Engineer: The surface this nanobody covers is a largely hydrophobic patch of loop, strand and helix on a YCII-related domain-containing protein from Gammaproteobacteria.

The target sequence: MQREADSVKRYGIRMTLPEGDPFRAPHLLGPHWEEIQWFDSARERDEALECMRNPPPYYRRGDAATLVYEKVER

The starting nanobody: QVQLVESGGGVVQPGRSLRLSCAASGFTSSILVMGWYRQAPGKQRELVARIGIRSGSINYADSVKGRFTISRDNSKNTMYLQMNSLKPEDTAVYYCAAFEGIGPGLFGFHWGQGTQVTVSS

This is the structural model for those sequences.
């Protein structure tokens, strides 16, 4: 019997805030905040990462965060 | 863009419970964090609880640990705050918040309108 219930996505992008970022404040995300987005394949993950790291320059950054992105696997 | 609608606030006696709900609608696939914040009259807004949408990681303010529980219904993009053993100092307007994508590679906070919770004898 295949373990179809084990559909764990293995390819991830860990998102954190850069040092000194205002969103690290305790009342917002805190200094140790992280989130991981998981993908089915390395190709999907690498394509998403490229987009995240190279966003179009058409948005104001006054009240917005940029994130630190790292590849992860599990 | 996401829209957040809070519900479940009210007036209760000390020691009782309330359950707050926050429904997220619109383009919700970019939400990374949801949370509850509160502001009492004359005070600064403070974190109550937050939950990471992909990881399920949960953080609470020290003042509510053991009494409040944040949870989420994955199928509906709805977040809950179960508030047990309520105290007068929990009296505040409770705001739902989402940390979400607002453009390629850009993230920011969005806030609901708030729901009043009053704990009084």
């Amino acid at each position: 019997m295949q373990r179809e219930a084990d559909s764990v996505k293995r390819y991830g992008i860990r998102m954190t805030l850069p040092e000194g970022d205002p969103f690290r404040a305790p009342h917002l995300l805190g200094p140790h905040w992280e989130e991981i987005q998981w993908f089915d394949s390395a190709r999907e993950r690498d394509e998403a990462l490229e987009c995240m790291r190279n966003p179009p320059p058409y948005y104001r950054r006054g009240d917005a965060a940029t994130l630190v992105y790292e590849k992860v696997e599990r | 863009q996401v829209q957040l609608v809070e519900s479940g606030g009210g007036v209760v006696q000390p020691g009782r419970s309330l359950r707050l709900s926050c429904a997220a609608s619109g383009f919700t696939s970019s939400i990374l964090v949801m949370g509850w914040y509160r502001q009492a009259p004359g005070k600064q807004r403070e974190l109550v609880a937050r939950i990471g949408i992909r990881s399920g990681s949960i953080n609470y303010a020290d003042s509510v640990k053991g009494r409040f529980t944040i949870s989420r219904d994955n199928s509906k993009n709805t977040m809950y705050l179960q508030m047990n053993s309520l105290k007068p100092e929990d009296t505040a307007v409770y705001y739902c918040a989402a940390f979400e994508g607002i453009g390629p590679g850009l993230f920011g906070f969005h806030w609901g309108q708030g729901t009043q919770v009053t704990v009084s004898s």

Analyst: Every structure and binding effect here is computed rather than measured. Numbering runs sequentially along each chain, without an antibody scheme.

Engineer: Round one pairs V33L with S55N. The binder's V33, in CDR1, rests against target L29 and W33, while S55, in CDR2, hydrogen-bonds to target E35 through backbone and side chain. How would you classify the variant?

Analyst: Affinity-reducing, by prediction. No reliable pose emerges, so neither swap can be singled out.

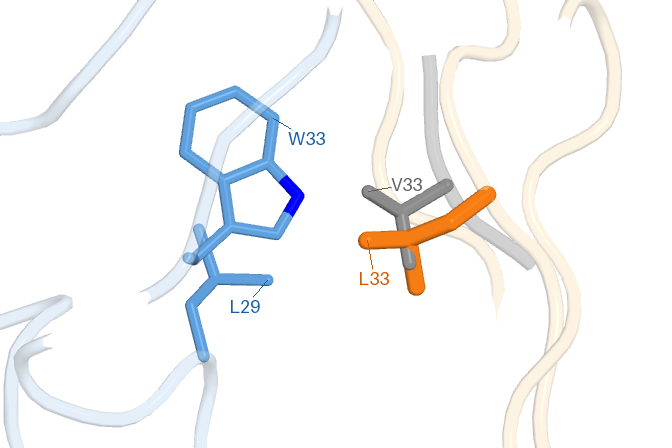
V33L beside target L29 and W33, with the old side chain gray, the new one orange and target residues blue. These views use one predicted model apiece and draw its polar contacts as dashes; the discussion ignores those that don't recur across predictions.

Engineer: Evaluate S55L with F107I against the start. S55 bonds to target E35, and F107, in CDR3, pairs backbones with target A65 and touches L67.

Analyst: It probably underperforms. Its placement is uncertain, but losing both a hydroxyl and an aromatic ring may be costly.

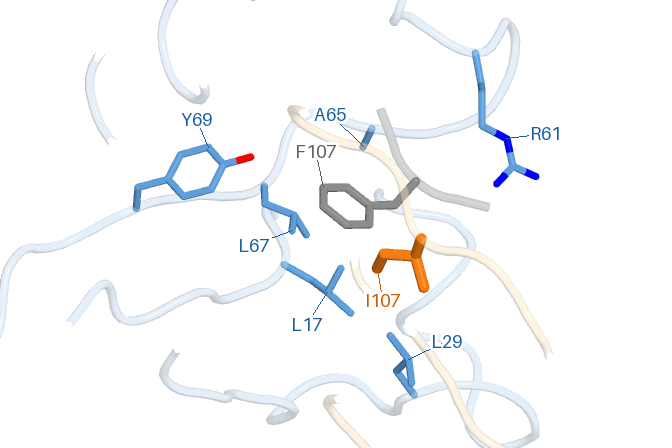
F107I with target A65, L67 and their neighbors.

Engineer: Categorize V33A with F99M. V33 and CDR3's F99 both meet target L29 and W33, and F99 also reaches F23, A65 and L67.

Analyst: Predicted to be affinity-reducing. There is no dependable pose, though smaller side chains might underfill this hydrophobic patch.

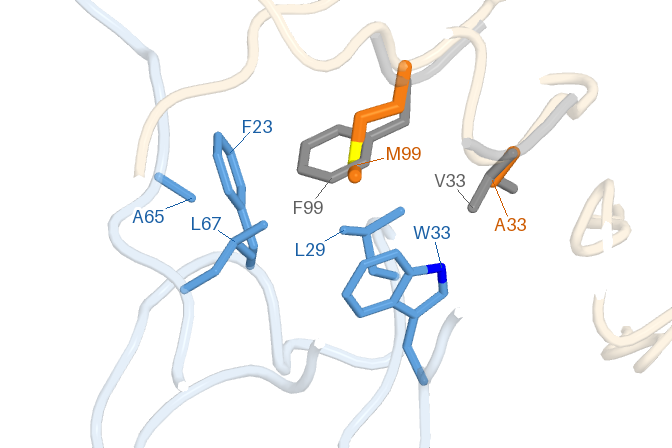
F99M and V33A among target F23, L29, W33, A65 and L67.

Engineer: Which way do F99Y and G105L shift affinity? F99 occupies that same patch, and G105, in CDR3, grazes target P55, A65 and T66.

Analyst: Downward; predicted affinity drops. With the pose unresolved, contacts cannot say why.

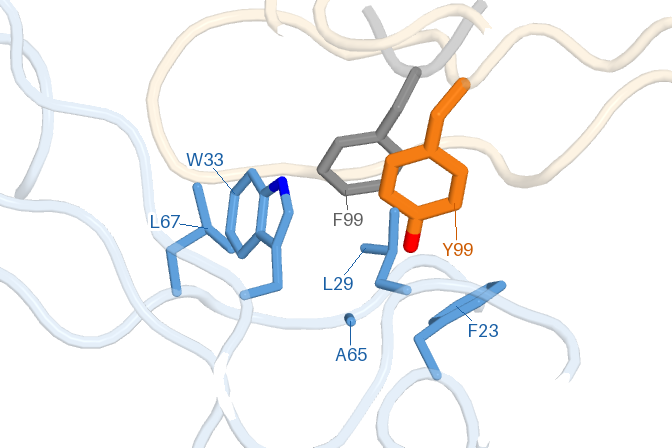
F99Y among target F23, L29, W33, A65 and L67.

Engineer: Does R54F improve binding? R54, in CDR2, lies against target E35 and I36, its backbone hydrogen-bonded to E35.

Analyst: Yes, it is predicted to, and it becomes the current lead. F54 keeps the backbone bond and covers target M15, E35 and Q37. The ring probably suits the methionine and the nonpolar stems of these strand residues better than a flexible, charged arginine.

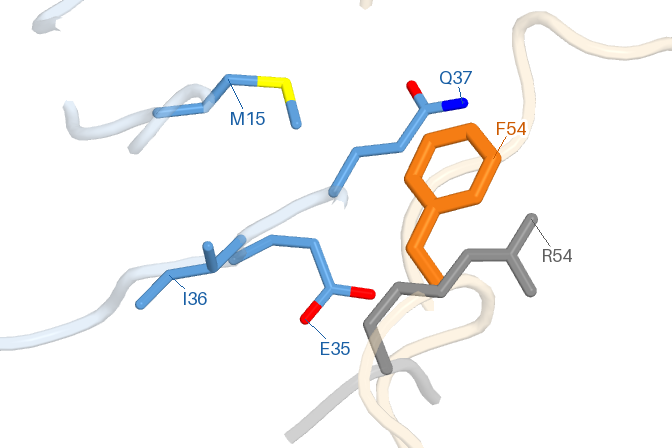
R54F beside target M15, E35, I36 and Q37.

Engineer: Will L32R with I53N bind worse? L32, in CDR1, contacts target M15 and W33, and the backbone of CDR2's I53 bonds to target E35.

Analyst: Yes, far worse in the prediction, with no trustworthy pose. A charge beside methionine and tryptophan could be unfavorable, but the asparagine may also contribute.

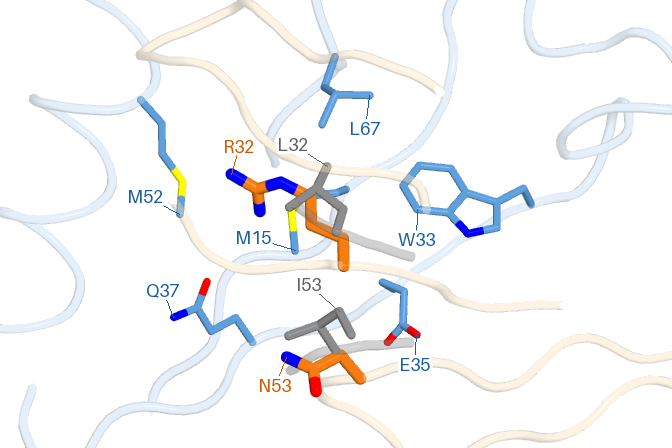
L32R and I53N near target M15, W33 and E35.

Engineer: Classify round seven, L32I with F107Y. L32 contacts target M15 and W33, while F107, in the current lead, only brushes target Y59, A64 and A65.

Analyst: Affinity-enhancing, as modeled, and both swaps carry forward. Y107 hydrogen-bonds to target D21 and nestles against D21, F23, A65, T66 and L67. I32 retains target W33, and binder I102 gains target Y69. The hydroxyl plausibly anchors the ring, although neither swap is tested alone.

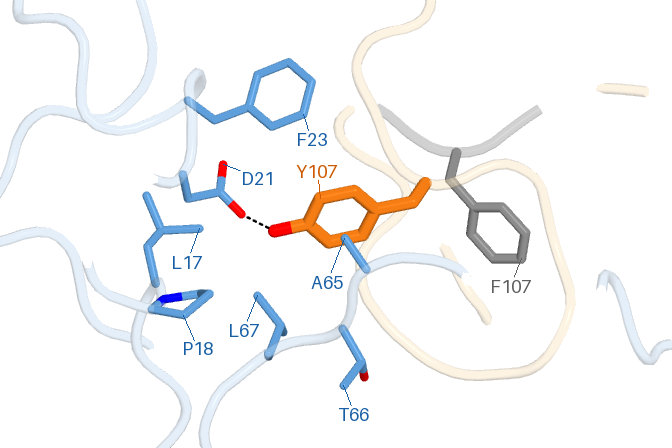
F107Y with target D21, F23, A65, T66, L67 and nearby residues.

Engineer: Evaluate V33L with G52L. V33 sits on target W33, and G52, in CDR2, hardly reaches target E35.

Analyst: It probably underperforms the current lead by a wide margin. L52 meets target W33 and E35, and binder I102 trades target Y69 for M52. However, L33 makes little contact, I53 loses its bond to E35, and binder W111 leaves target L28. The added bulk seems to unseat the binder.

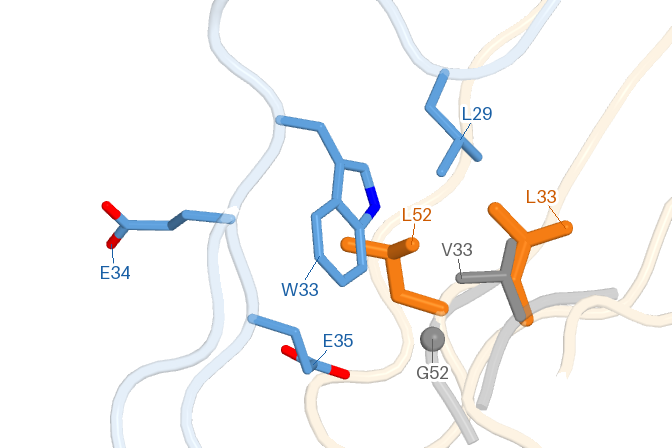
G52L and V33L beside target L29, W33, E34 and E35.

Engineer: Categorize G103P. This CDR3 glycine has no lasting contact with the target.

Analyst: Affinity-neutral, by prediction, so the current lead stays. P103 meets target M52 and P55. Binder R50 gains a bond to target L28's backbone, F99 reaches target L67, and I102 reaches target M52. These extra contacts do not explain the flat result.

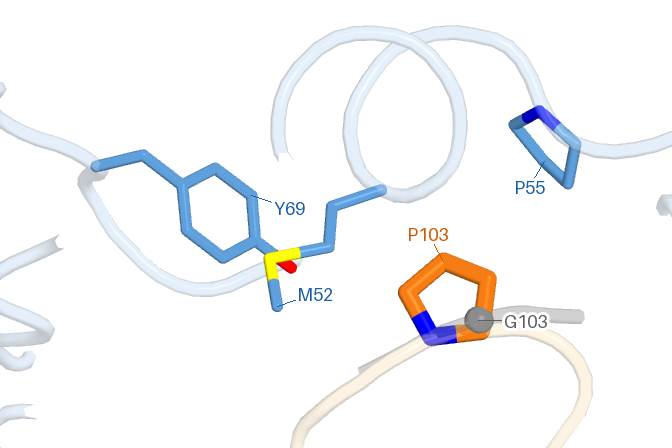
G103P near target M52, P55 and Y69.

Engineer: Predict the direction for G52R with F99L. G52 skims target E35, and F99 presses on target F23 and L29.

Analyst: Downward; affinity is expected to drop sharply. No pose is convincing, so crowding at binder position 52 and loss of the ring at 99 are only possible explanations.

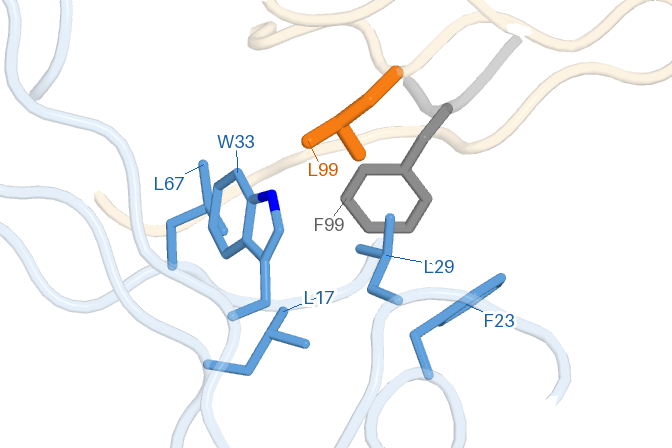
F99L among target L17, F23, L29, W33 and L67.

Engineer: Does R50M with G103P improve binding? R50, in CDR2, leans on target L29 and hydrogen-bonds to its backbone, while G103 has no stable partner.

Analyst: Yes, in the prediction, and this becomes the current lead. M50 lies against target L29 and W33, and P103 against target M52 and P55, though binder P104 loses target Y59. Since G103P alone is neutral, methionine probably makes the difference, by itself or with the proline. Covering leucine and tryptophan may be worth more than arginine's hydrogen bond.

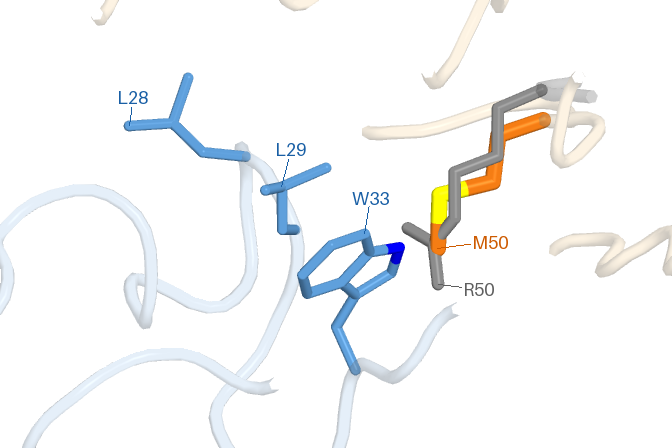
R50M beside target L28, L29 and W33.

Engineer: Is G52P going to bind worse? The glycine has only glancing contact with target E35.

Analyst: Yes, predicted binding is worse. P52 scarcely touches E35 either. Binder S55 and G56 gain hydrogen bonds, S55 to target I36 and W38 and G56 to E35, but V33 loses target L29 and W33, and M50 loses W33. Proline may reshape CDR2 at the expense of hydrophobic packing.

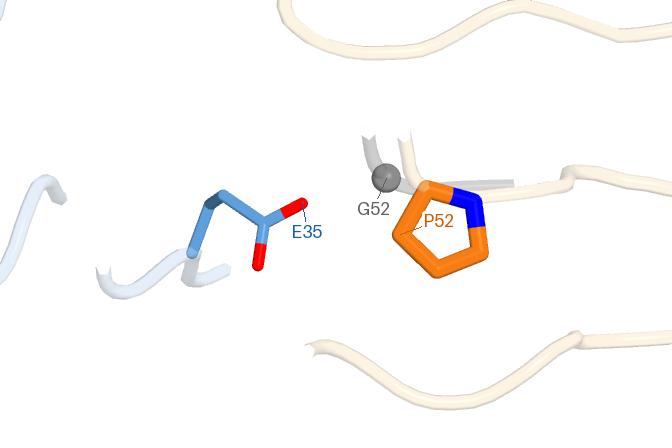
G52P beside target E35.

Engineer: Classify round thirteen, G52K with I102Q. G52 skims target E35, and I102, in CDR3, rests on target Y69.

Analyst: Affinity-reducing, as computed. K52 bonds to target E34's backbone and lies along E35, and binder L47 pairs backbones with target H27. Yet I53 loses its bond to E35, and Q102 makes only faint contacts. Either loss could outweigh the gains.

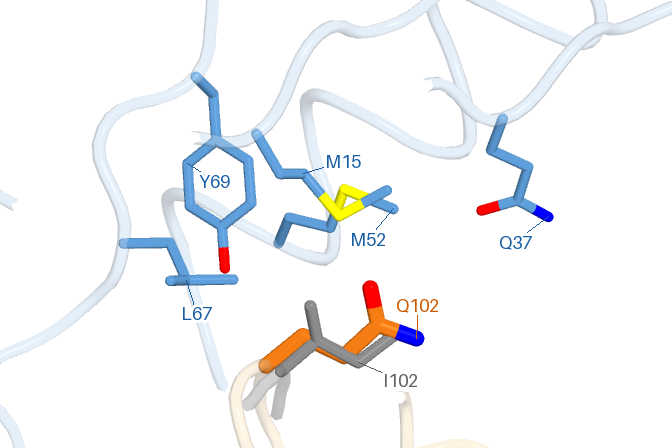
I102Q among target M15, Q37, M52, L67 and Y69.

Engineer: Evaluate S55I with G105V. S55 hydrogen-bonds to target E35, and G105 now grazes target Y59.

Analyst: It probably falls far short of the current lead, and no pose is reliable. Isoleucine cannot make serine's side-chain bond, though the valine may share the blame.

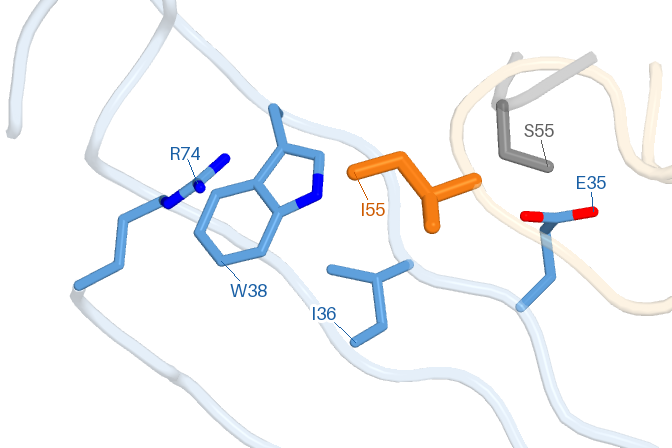
S55I near target E35, I36, W38 and R74.

Engineer: Categorize G105V with L106K. Both original CDR3 residues lightly brush target Y59.

Analyst: Expected to be affinity-reducing. Neither new residue holds a contact, although binder G101 gains a backbone bond to target Y69. The contacts leave the drop unexplained.

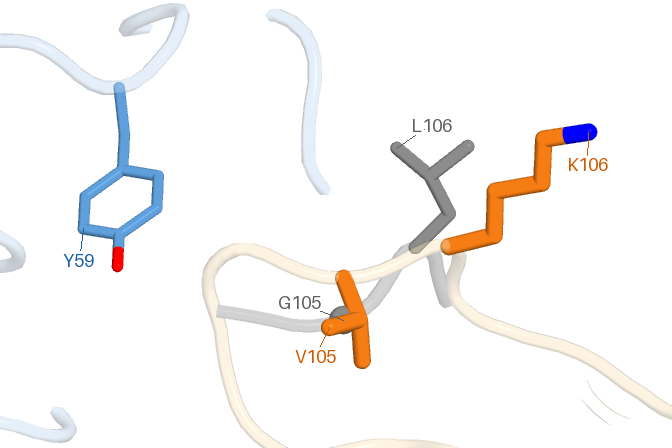
G105V and L106K near target Y59.

Engineer: Which way do P103G and Y107W move affinity? P103 meets target M52 and P55, while Y107 bonds to target D21 and contacts F23, A65, T66 and L67.

Analyst: Downward; modeled affinity falls. G103 disengages, W107 rests only on target A64 and A65, and binder W111 loses target L28, though P104 regains target Y59. Losing the D21 bond probably matters, but the swaps are not separated here.

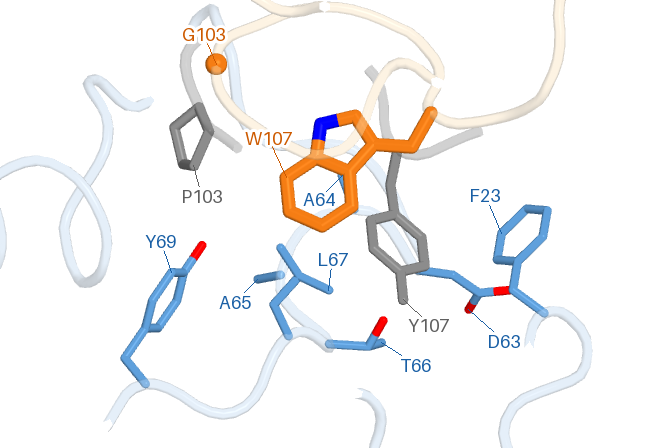
Y107W and P103G with target F23, A64, A65, L67 and their neighbors.

Engineer: Does F99D with F109L improve binding? Both CDR3 rings cover target F23 and L29, with F99 also on target L67 and F109 on L28.

Analyst: No, it makes predicted binding far worse. No credible pose emerges. Burying a carboxylate in this hydrophobic patch would likely be costly, and shrinking its neighbor may compound that.

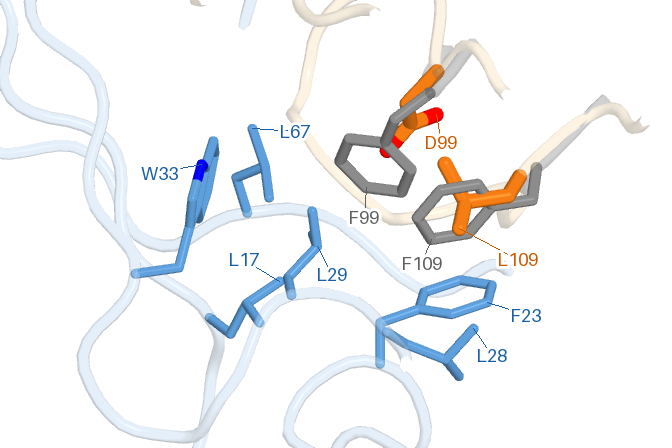
F99D and F109L, laid onto the earlier design's pose, near target F23, L28, L29 and L67.

Engineer: Will G105L alone bind worse? G105 makes only slight contact with target Y59.

Analyst: Yes, it is predicted to, even though L105 settles against Y59. CDR3 may need glycine's backbone freedom here, which would fit every round that replaces it.

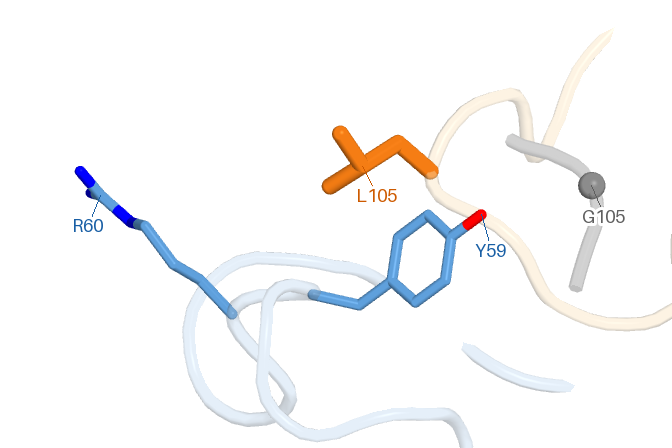
G105L near target Y59 and R60, with the old binder laid onto the new pose.

Engineer: Which design ranks highest overall?

Analyst: The one from round eleven, carrying L32I, R50M, R54F, G103P and F107Y. It is predicted to bind far better than the start, with a confidently modeled interface.

Its sequence: QVQLVESGGGVVQPGRSLRLSCAASGFTSSIIVMGWYRQAPGKQRELVAMIGIFSGSINYADSVKGRFTISRDNSKNTMYLQMNSLKPEDTAVYYCAAFEGIPPGLYGFHWGQGTQVTVSS

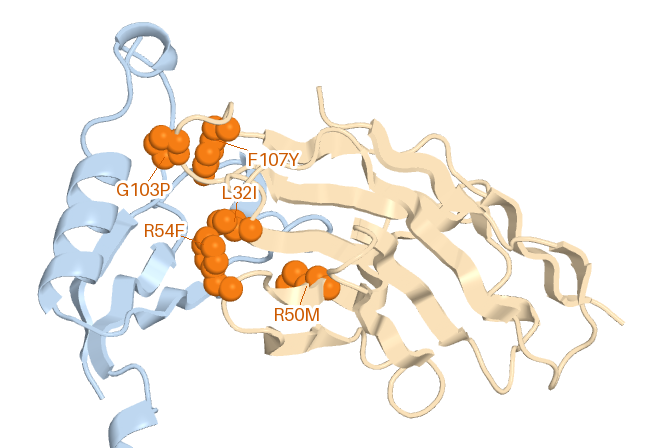
The whole final complex, with the target pale blue, the binder pale orange and side chains that differ from the start as orange spheres.

Engineer: What does this target want from a binder?

Analyst: The predictions favor hydrophobic cover. Binder rings F99 and F109 sit over target F23 and L29, while I32, V33 and M50 gather around target W33. Framework Y37 and W111 meet target L28, and CDR3's I102 and P103 extend the cover to target Y69, M52 and P55.

They also favor well-placed polar anchors: the backbone of binder residues 53 to 55 and the S55 hydroxyl bonded to target E35, and tyrosine at 107 reaching target D21. Phenylalanine at 54, against target M15 and Q37, is the one gain shown by a single swap.

Keep glycine at binder positions 52 and 105, where new contacts do not compensate for replacing it. Paired swaps argue, less directly, against charge at 32 or 99, resizing V33, and giving up the phenylalanines at 99 and 109.